A minibinder for electron transfer flavoprotein subunit alpha

Target, electron transfer flavoprotein subunit alpha: MLATVELLSEKKVITLRPNVFPLGPERDLSAEIVPISAETNIRAQVLQALKAAEGAIDVTEARVIVSGGRGVGGADGFKVVEELAKTLRGAVGASRAAVDAGWIPYKHQVGQTGKVVSPVLYIACGISGSIQHFAGMGSSKFIIAVNTDKDAPIMEKADFAIVGDLFKVVPILKEELLKAIAK

Starting binder, 64 residues: DIIALIFRLMAALFKDGIDNVFLKLDGDKFESFLIEYVYEDDDRYIFTLKDKDGNKYKVTVEEQ

Here is the predicted structure of the unmutated complex.
């Protein structure tokens, strides 16, 4: 039996119905997924922000922010973050750890001890998501997180989280998000 | 449509061996999924997902 997800034009409802093999005679698997109710206005705002983003933007004014943390590994590692931000015409953010390490200037720091921001889209790359960092970006409309540590606090705060190497993941995000802008 | 975009991202990630994702479900529940299989043609994606409890799901995503 094939599970089917029906996408509504204004609200996306994902109902997963299992086509799973029985684990035995009990058939007590909880196969039913609660429908995902989309906030259509917020999701449309994400797409519009990607299309309307301006160049060279301060993090406090940006609708799209791409941020790097300790997982970036150095100043050179910020290049992948900067390229995604440039592609999306967004601003570059950073965790306190990256700023304290001297990899990027303080004006990019997001968090309680840096800038407090509320973009439409926040992409967190190699950021653990301490309470202090989340205090600075937690009101973002849509959060994507990329981290090798599945247990990093940011992963459960994100709307979409990816466990993986940011140097492999971020280029894939760039390519697919650029396609969404082009349409 | 952001939902369709997320599934396109998941399919692209899987092609490069990145198969562990978290999705925010309705009601603020977060679920960890392992992507076990992706089928793609011009009209749709079909995913096989496994949650942390070992339950397997087949998800068909069609763009309109």
């Amino acid at each position: 039996m094939l599970a089917t997800v029906e996408l509504l034009s204004e609200k996306k409802v994902i109902t997963l119905r299992p086509n799973v093999f029985p684990l035995g005679p009990e058939r007590d698997l909880s196969a039913e997924i609660v429908p995902i109710s989309a906030e259509t206005n917020i999701r449309a705002q994400v797409l519009q922000a990607l299309k309307a983003a301006e160049g060279a933007i301060d993090v406090t004014e940006a609708r799209v922010i791409v941020s790097g943390g300790r997982g970036v590994g150095g100043a050179d590692g910020f290049k992948v973050v900067e390229e995604l931000a440039k592609t999306l015409r967004g601003a570059v953010g950073a965790s306190r750890a990256a700023v304290d390490a001297g990899w990027i200037p303080y004006k990019h720091q997001v968090g309680q001890t840096g800038k407090v921001v509320s973009p439409v889209l926040y992409i967190a790359c190699g950021i653990s998501g301490s309470i202090q960092h989340f205090a600075g970006m937690g009101s973002s409309k849509f959060i994507i997180a990329v981290n090798t540590d599945k247990d990093a606090p940011i992963m459960e705060k994100a709307d979409f989280a990816i466990v993986g190497d940011l140097f492999k993941v971020v280029p894939i995000l760039k390519e697919e998000l650029l396609k969404a802008i082009a349409k | 449509d952001i939902i369709a975009l997320i599934f396109r991202l998941m399919a692209a990630l899987f092609k490069d061996g990145i198969d562990n994702v978290f999705l925010k479900l309705d009601g603020d529940k977060f679920e960890s999924f392992l992507i076990e299989y992706v089928y793609e043609d011009d009209d749709r994606y079909i995913f096989t997902l496994k949650d942390k409890d070992g339950n397997k799901y087949k998800v068909t995503v069609e763009e309109q």

The site centres on a target strand carrying F160, A161, I162 and V163, and a neighbouring helix carrying I172, L173 and E176. The binder lays its helix across this largely hydrophobic surface and pairs its first strand with the target's through backbone hydrogen bonds. Every structure and binding outcome here is computed, and none has been measured. Each round mutates the best design so far and is compared with it.

Round 1. D1Y replaces the binder's first residue, which forms a salt bridge with target K12. With this mutation, we see looser predicted binding. The variant cannot be placed reliably on the target, so its contacts are unknown. Losing the charge pair may contribute, and D1 stays.

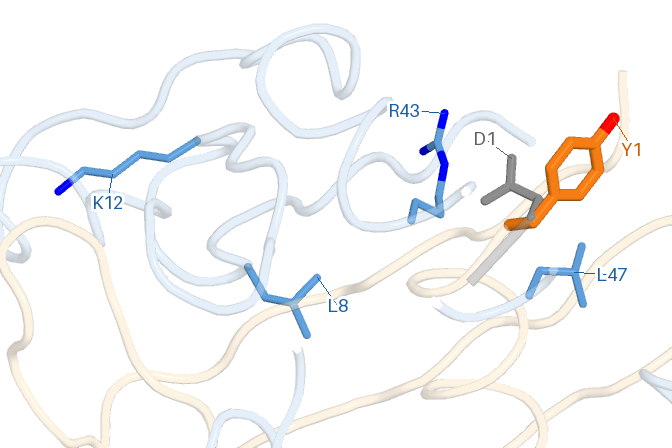
D1Y near target K12 and R43, with the old side chain gray, the new one orange and target residues blue. Each close-up shows one of several predicted models, with close polar atoms joined by dashes; some don't hold up in repeat predictions, and the text doesn't count them.

Round 2. F22L alters the binder's first strand, where the phenyl ring touches target K150, M155, A161 and V163. Predicted binding deteriorates. Leucine keeps the backbone hydrogen bond to A161 but packs only against M155 and A161, and binder L5 loses target A180 as the pose shifts. The reduced packing may matter, though it need not be the cause. The mutation is dropped.

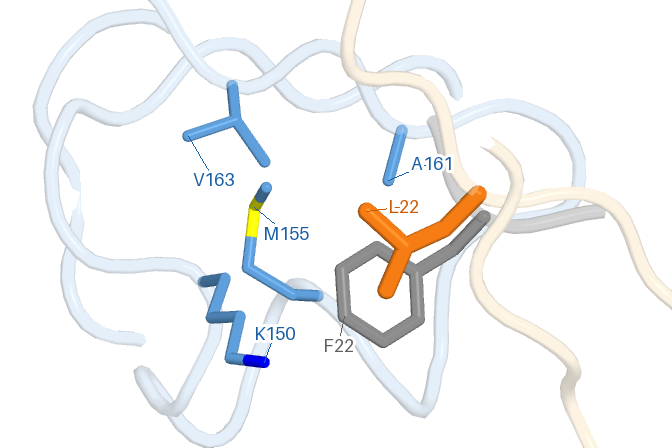
F22L beside target K150, M155, A161 and V163.

Round 3. K58L changes a residue in the binder's fourth strand that rests against target L2. Bearing this substitution, the binder is predicted to bind about as strongly as before. The pose moves and leucine finds no lasting partner, suggesting that the original contact contributes little. The starting design is retained.

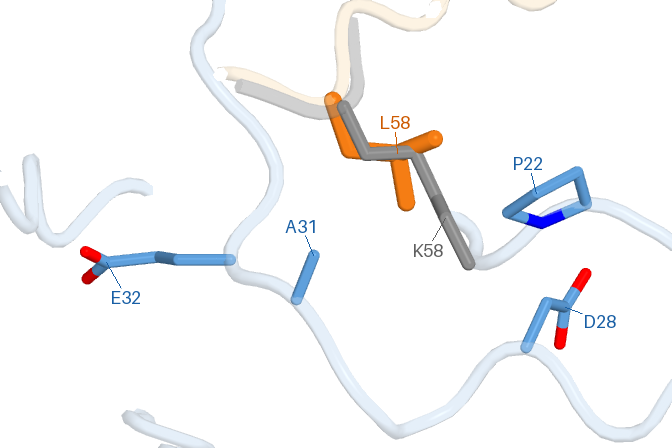
K58L near target P22, D28 and E32, with the old binder laid onto the new pose.

Round 4. R8K, M10R and Q64F come together. Binder R8 lies near the similarly charged target K183, M10 touches target F160, and Q64 has no regular partner. If we introduce all three, the model gives looser binding. No dependable pose emerges. Placing a charge against hydrophobic F160 is a plausible cost, but the effects cannot be separated, and none is kept.

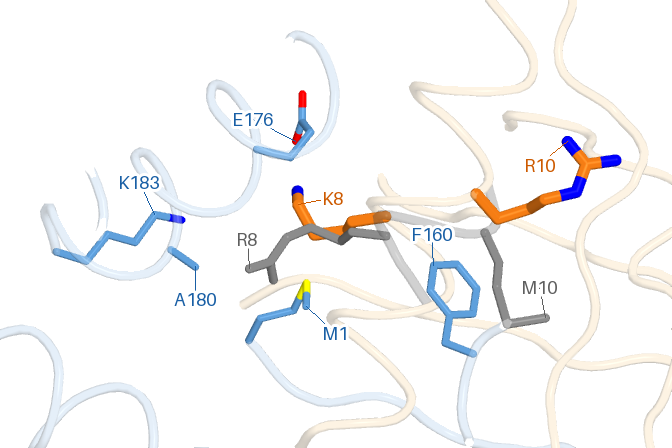
R8K and M10R near target F160, E176 and K183.

Round 5. A12D, D16W and L23A alter binder residues that touch target E176, target K168 and I172, and target F160, respectively. D16 also hydrogen-bonds to K168. Predicted binding deteriorates sharply, and the binder's placement becomes uncertain. Aspartate could repel E176 and alanine would cover less of F160, though no single mutation can be blamed. The set is discarded.

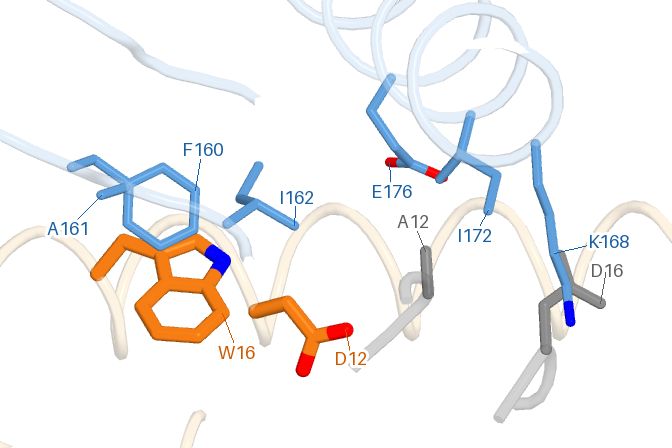
D16W and A12D near target K168, I172 and E176, with the variant laid onto the earlier pose.

Round 6. F22S puts a small polar residue in place of the binder's ring against target K150, M155, A161 and V163. Bearing this substitution, the binder is predicted to bind more strongly. Serine keeps only the backbone bond to A161, while the pose shifts and binder I2 gains target V46. A small residue may let the binder settle differently, but size alone cannot explain why leucine fared worse than phenylalanine. This becomes the best design so far.

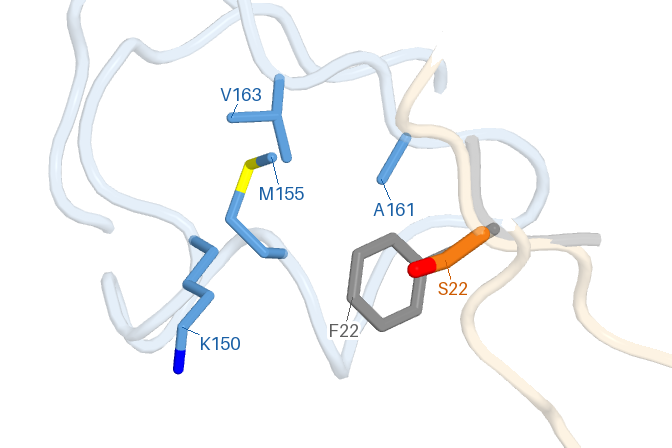
F22S beside target K150, M155, A161 and V163.

Round 7. K24W, K29M and Y57H are combined. In the current pose, binder K24 hydrogen-bonds to the backbones of target K157 and D159, K29 has no settled contact, and Y57 grazes target R27. With these mutations, we see looser computed binding. Tryptophan keeps the D159 contacts but loses the bond to K157, and neither M29 nor H57 engages the target. The lost bond may contribute, although the pose also moves. All three are dropped.

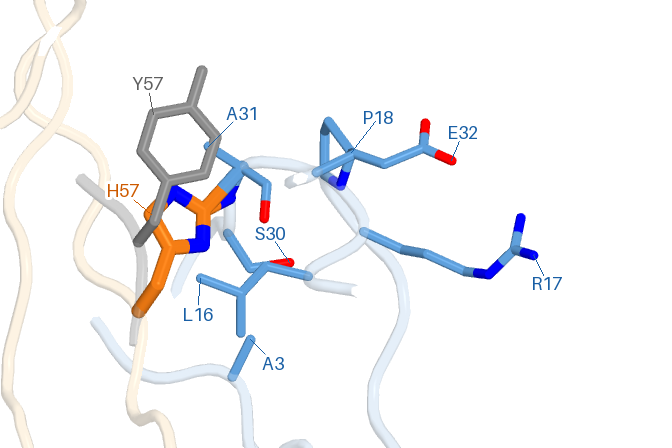
Y57H near target L16, R17 and P18.

Round 8. A12G, F30Y and Y57E change binder residues that touch target E176, touch target E156 and brush target R27, respectively. Predicted binding deteriorates. In a shifted pose, tyrosine adds a hydrogen bond to the backbone of target M155 and binder V61 reaches target I14, but glycine only skims I172 and E176, and E57 has no stable partner. Glycine may also destabilize the helix, though its effect is not isolated. None is carried forward.

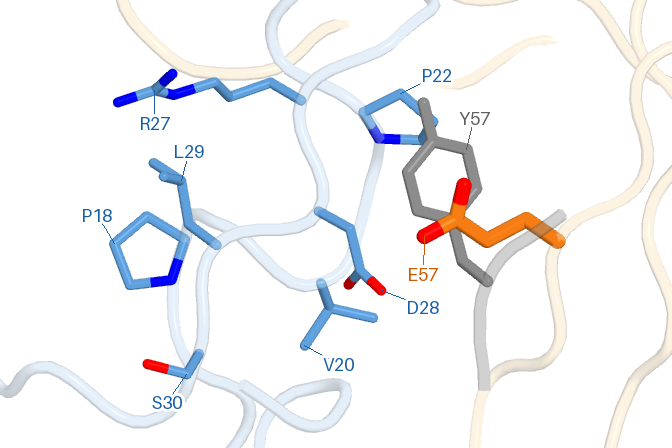
Y57E near target P22, R27 and D28.

Round 9. S22Y replaces the binder serine whose only contact is its backbone bond to target A161. Bearing this substitution, the binder is predicted to bind far less strongly. Yet tyrosine keeps that bond, packs against K150, A161 and V163, and adds a hydrogen bond to the K150 backbone. These contacts do not explain the loss; the ring may favor a poorer overall pose. S22 stays.

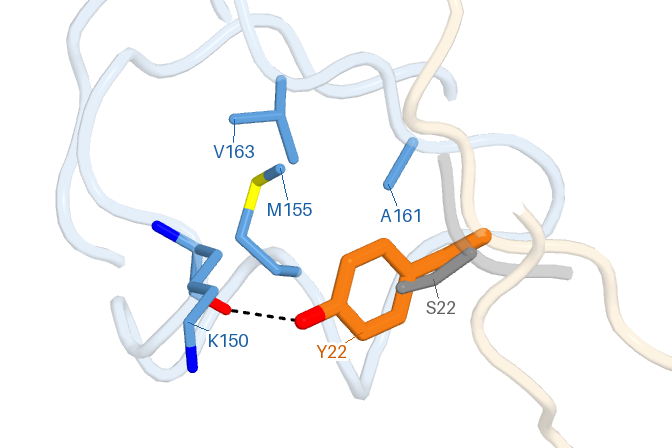
S22Y beside target K150, M155, A161 and V163.

Round 10. I6F enlarges a binder helix residue lying against target F142 and F160. If we introduce it, the model gives much looser binding. Phenylalanine still touches both rings, but the pose shifts and binder I2 loses target V46 and F142. The larger side chain probably pushes the helix out of its seat, and I6 is retained.

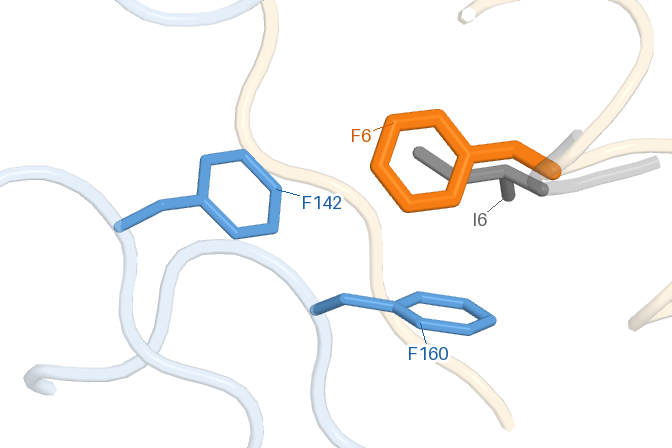
I6F against target F142 and F160.

Round 11. I2V shortens a binder residue touching target R43, V46 and F142. Predicted binding remains comparable. Valine keeps only F142 in an altered pose, suggesting that the other contacts are dispensable and that reaching V46 does not by itself explain round 6. The design keeps I2.

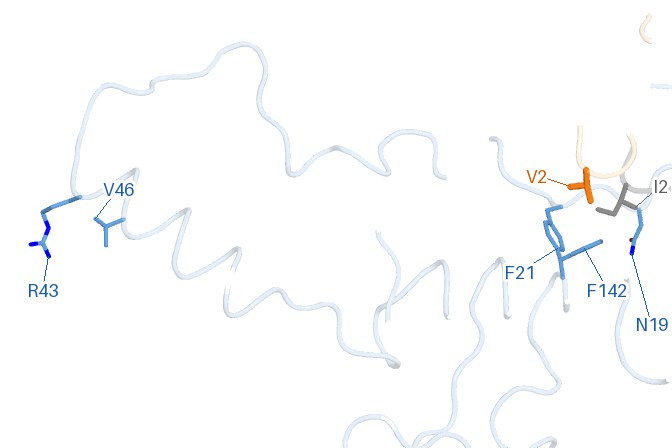
I2V near target R43, V46 and F142.

Round 12. A12Y, N55V and K58Q come together. Binder A12 rests on target E176, N55 brushes target R27, and K58 has no consistent partner in this pose. Bearing these substitutions, the binder is expected to bind far less strongly. No reliable complex is obtained. Tyrosine may be too bulky for the space beside E176, but the other mutations could share responsibility. The set is discarded.

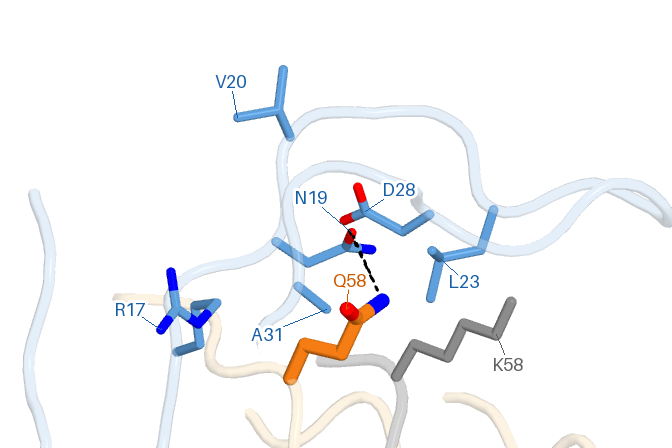
K58Q near target R17, N19 and D28.

Round 13. L9I, D16R and N20K are combined. Binder L9 touches target F160, L173 and E176, D16 touches target I172, and N20 meets target V163 through packing and a backbone bond. With these mutations, we see tighter predicted binding. The pose adjusts, all those contacts persist, and R16 adds a salt bridge to target E175. Facing that glutamate with a positive charge instead of a negative one plausibly helps, but the credit belongs to the set, which gives the best design so far.

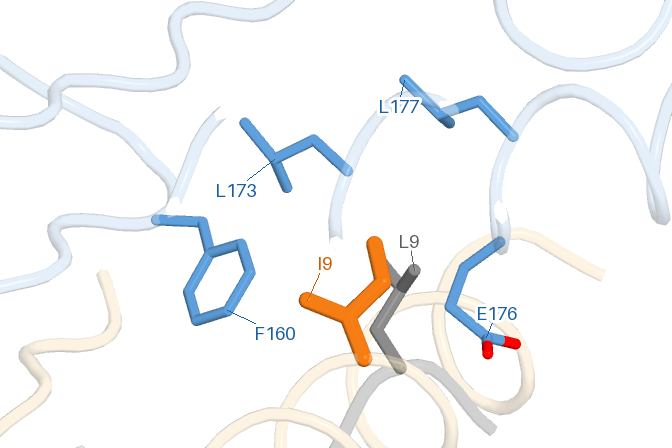
L9I against target F160, L173, E176 and L177.

Round 14. K56I changes a binder residue that now packs against target L8 and forms a backbone bond with it. Predicted binding remains comparable. Isoleucine loses L8 and touches target L2 instead, suggesting that this end of the target offers interchangeable contacts. K56 is retained.

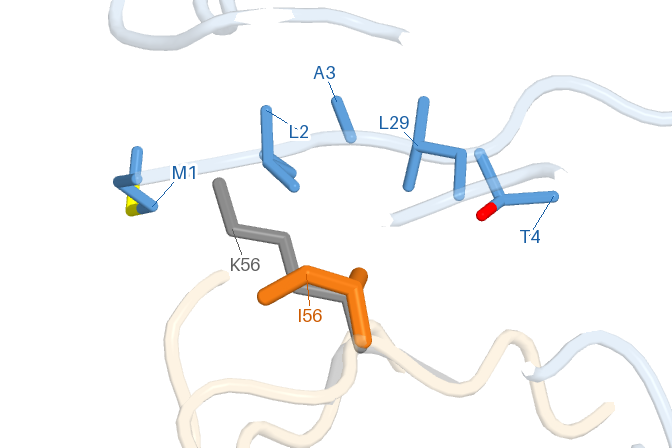
K56I near target L2, A3 and T4, with the old binder laid onto the new pose.

Round 15. I3D, D26G and K56R come together. Binder I3 rests against target R43, D26 has no regular partner, and K56 pairs with target L8. Bearing these substitutions, the binder is predicted to bind less strongly. Aspartate forms a salt bridge with R43, but the pose shifts and neither G26 nor R56 holds a contact. The new charge pair may not repay the lost packing and backbone bond, though individual effects are unresolved. None is kept.

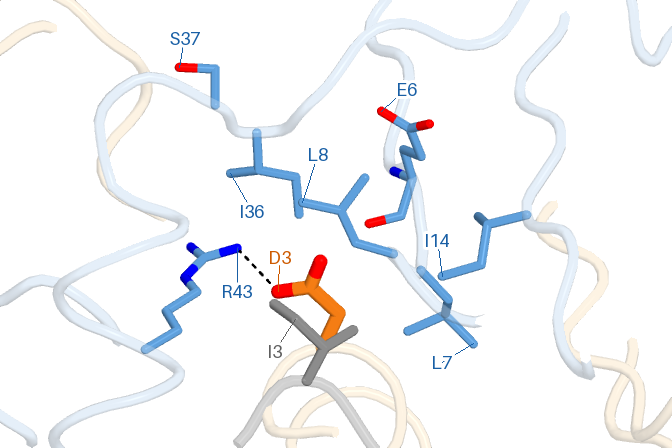
I3D near target I14 and R43.

The best design overall comes from round 13 and carries L9I, D16R, N20K and F22S. Its interface is modelled with confidence, and it is predicted to bind far better than the start.

Final binder: DIIALIFRIMAALFKRGIDKVSLKLDGDKFESFLIEYVYEDDDRYIFTLKDKDGNKYKVTVEEQ

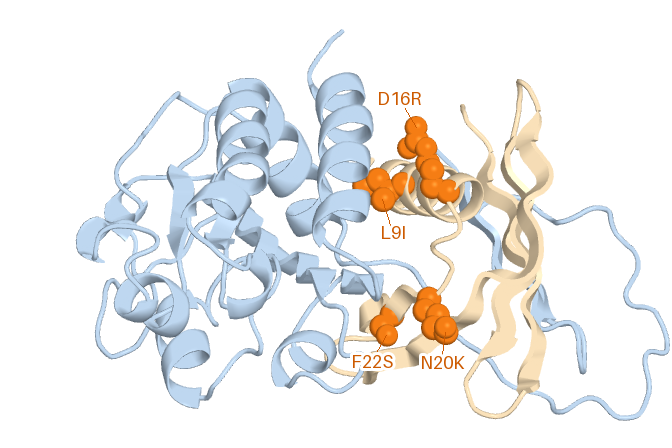
The final complex, with the target pale blue, the binder pale orange and side chains that differ from the start as orange spheres.

The predictions favor a binder that covers target F160 and its neighbours with flexible or aliphatic hydrophobic side chains: I6, I9, M10, L13, V21 and L23. Binder position 2 takes isoleucine or valine against target F142. Backbone bonds join binder positions 20, 22 and 24 to target V163, A161 and D159, with serine the best residue tried at 22 and lysine at 24 supplying a salt bridge to D159. The binder's fourth strand also pairs with target L2 through L8, although the bond from position 56 appears dispensable.

On less direct evidence from combined mutations, the predictions favor alanine at binder position 12 beside target E176, arginine at 16 facing target E175, and keeping charge away from F160. They disfavor phenylalanine at 6, leucine or tyrosine at 22, and tyrosine at 1. Added contacts are a poor guide on their own, since several variants gain a hydrogen bond or salt bridge and are still predicted to bind more weakly.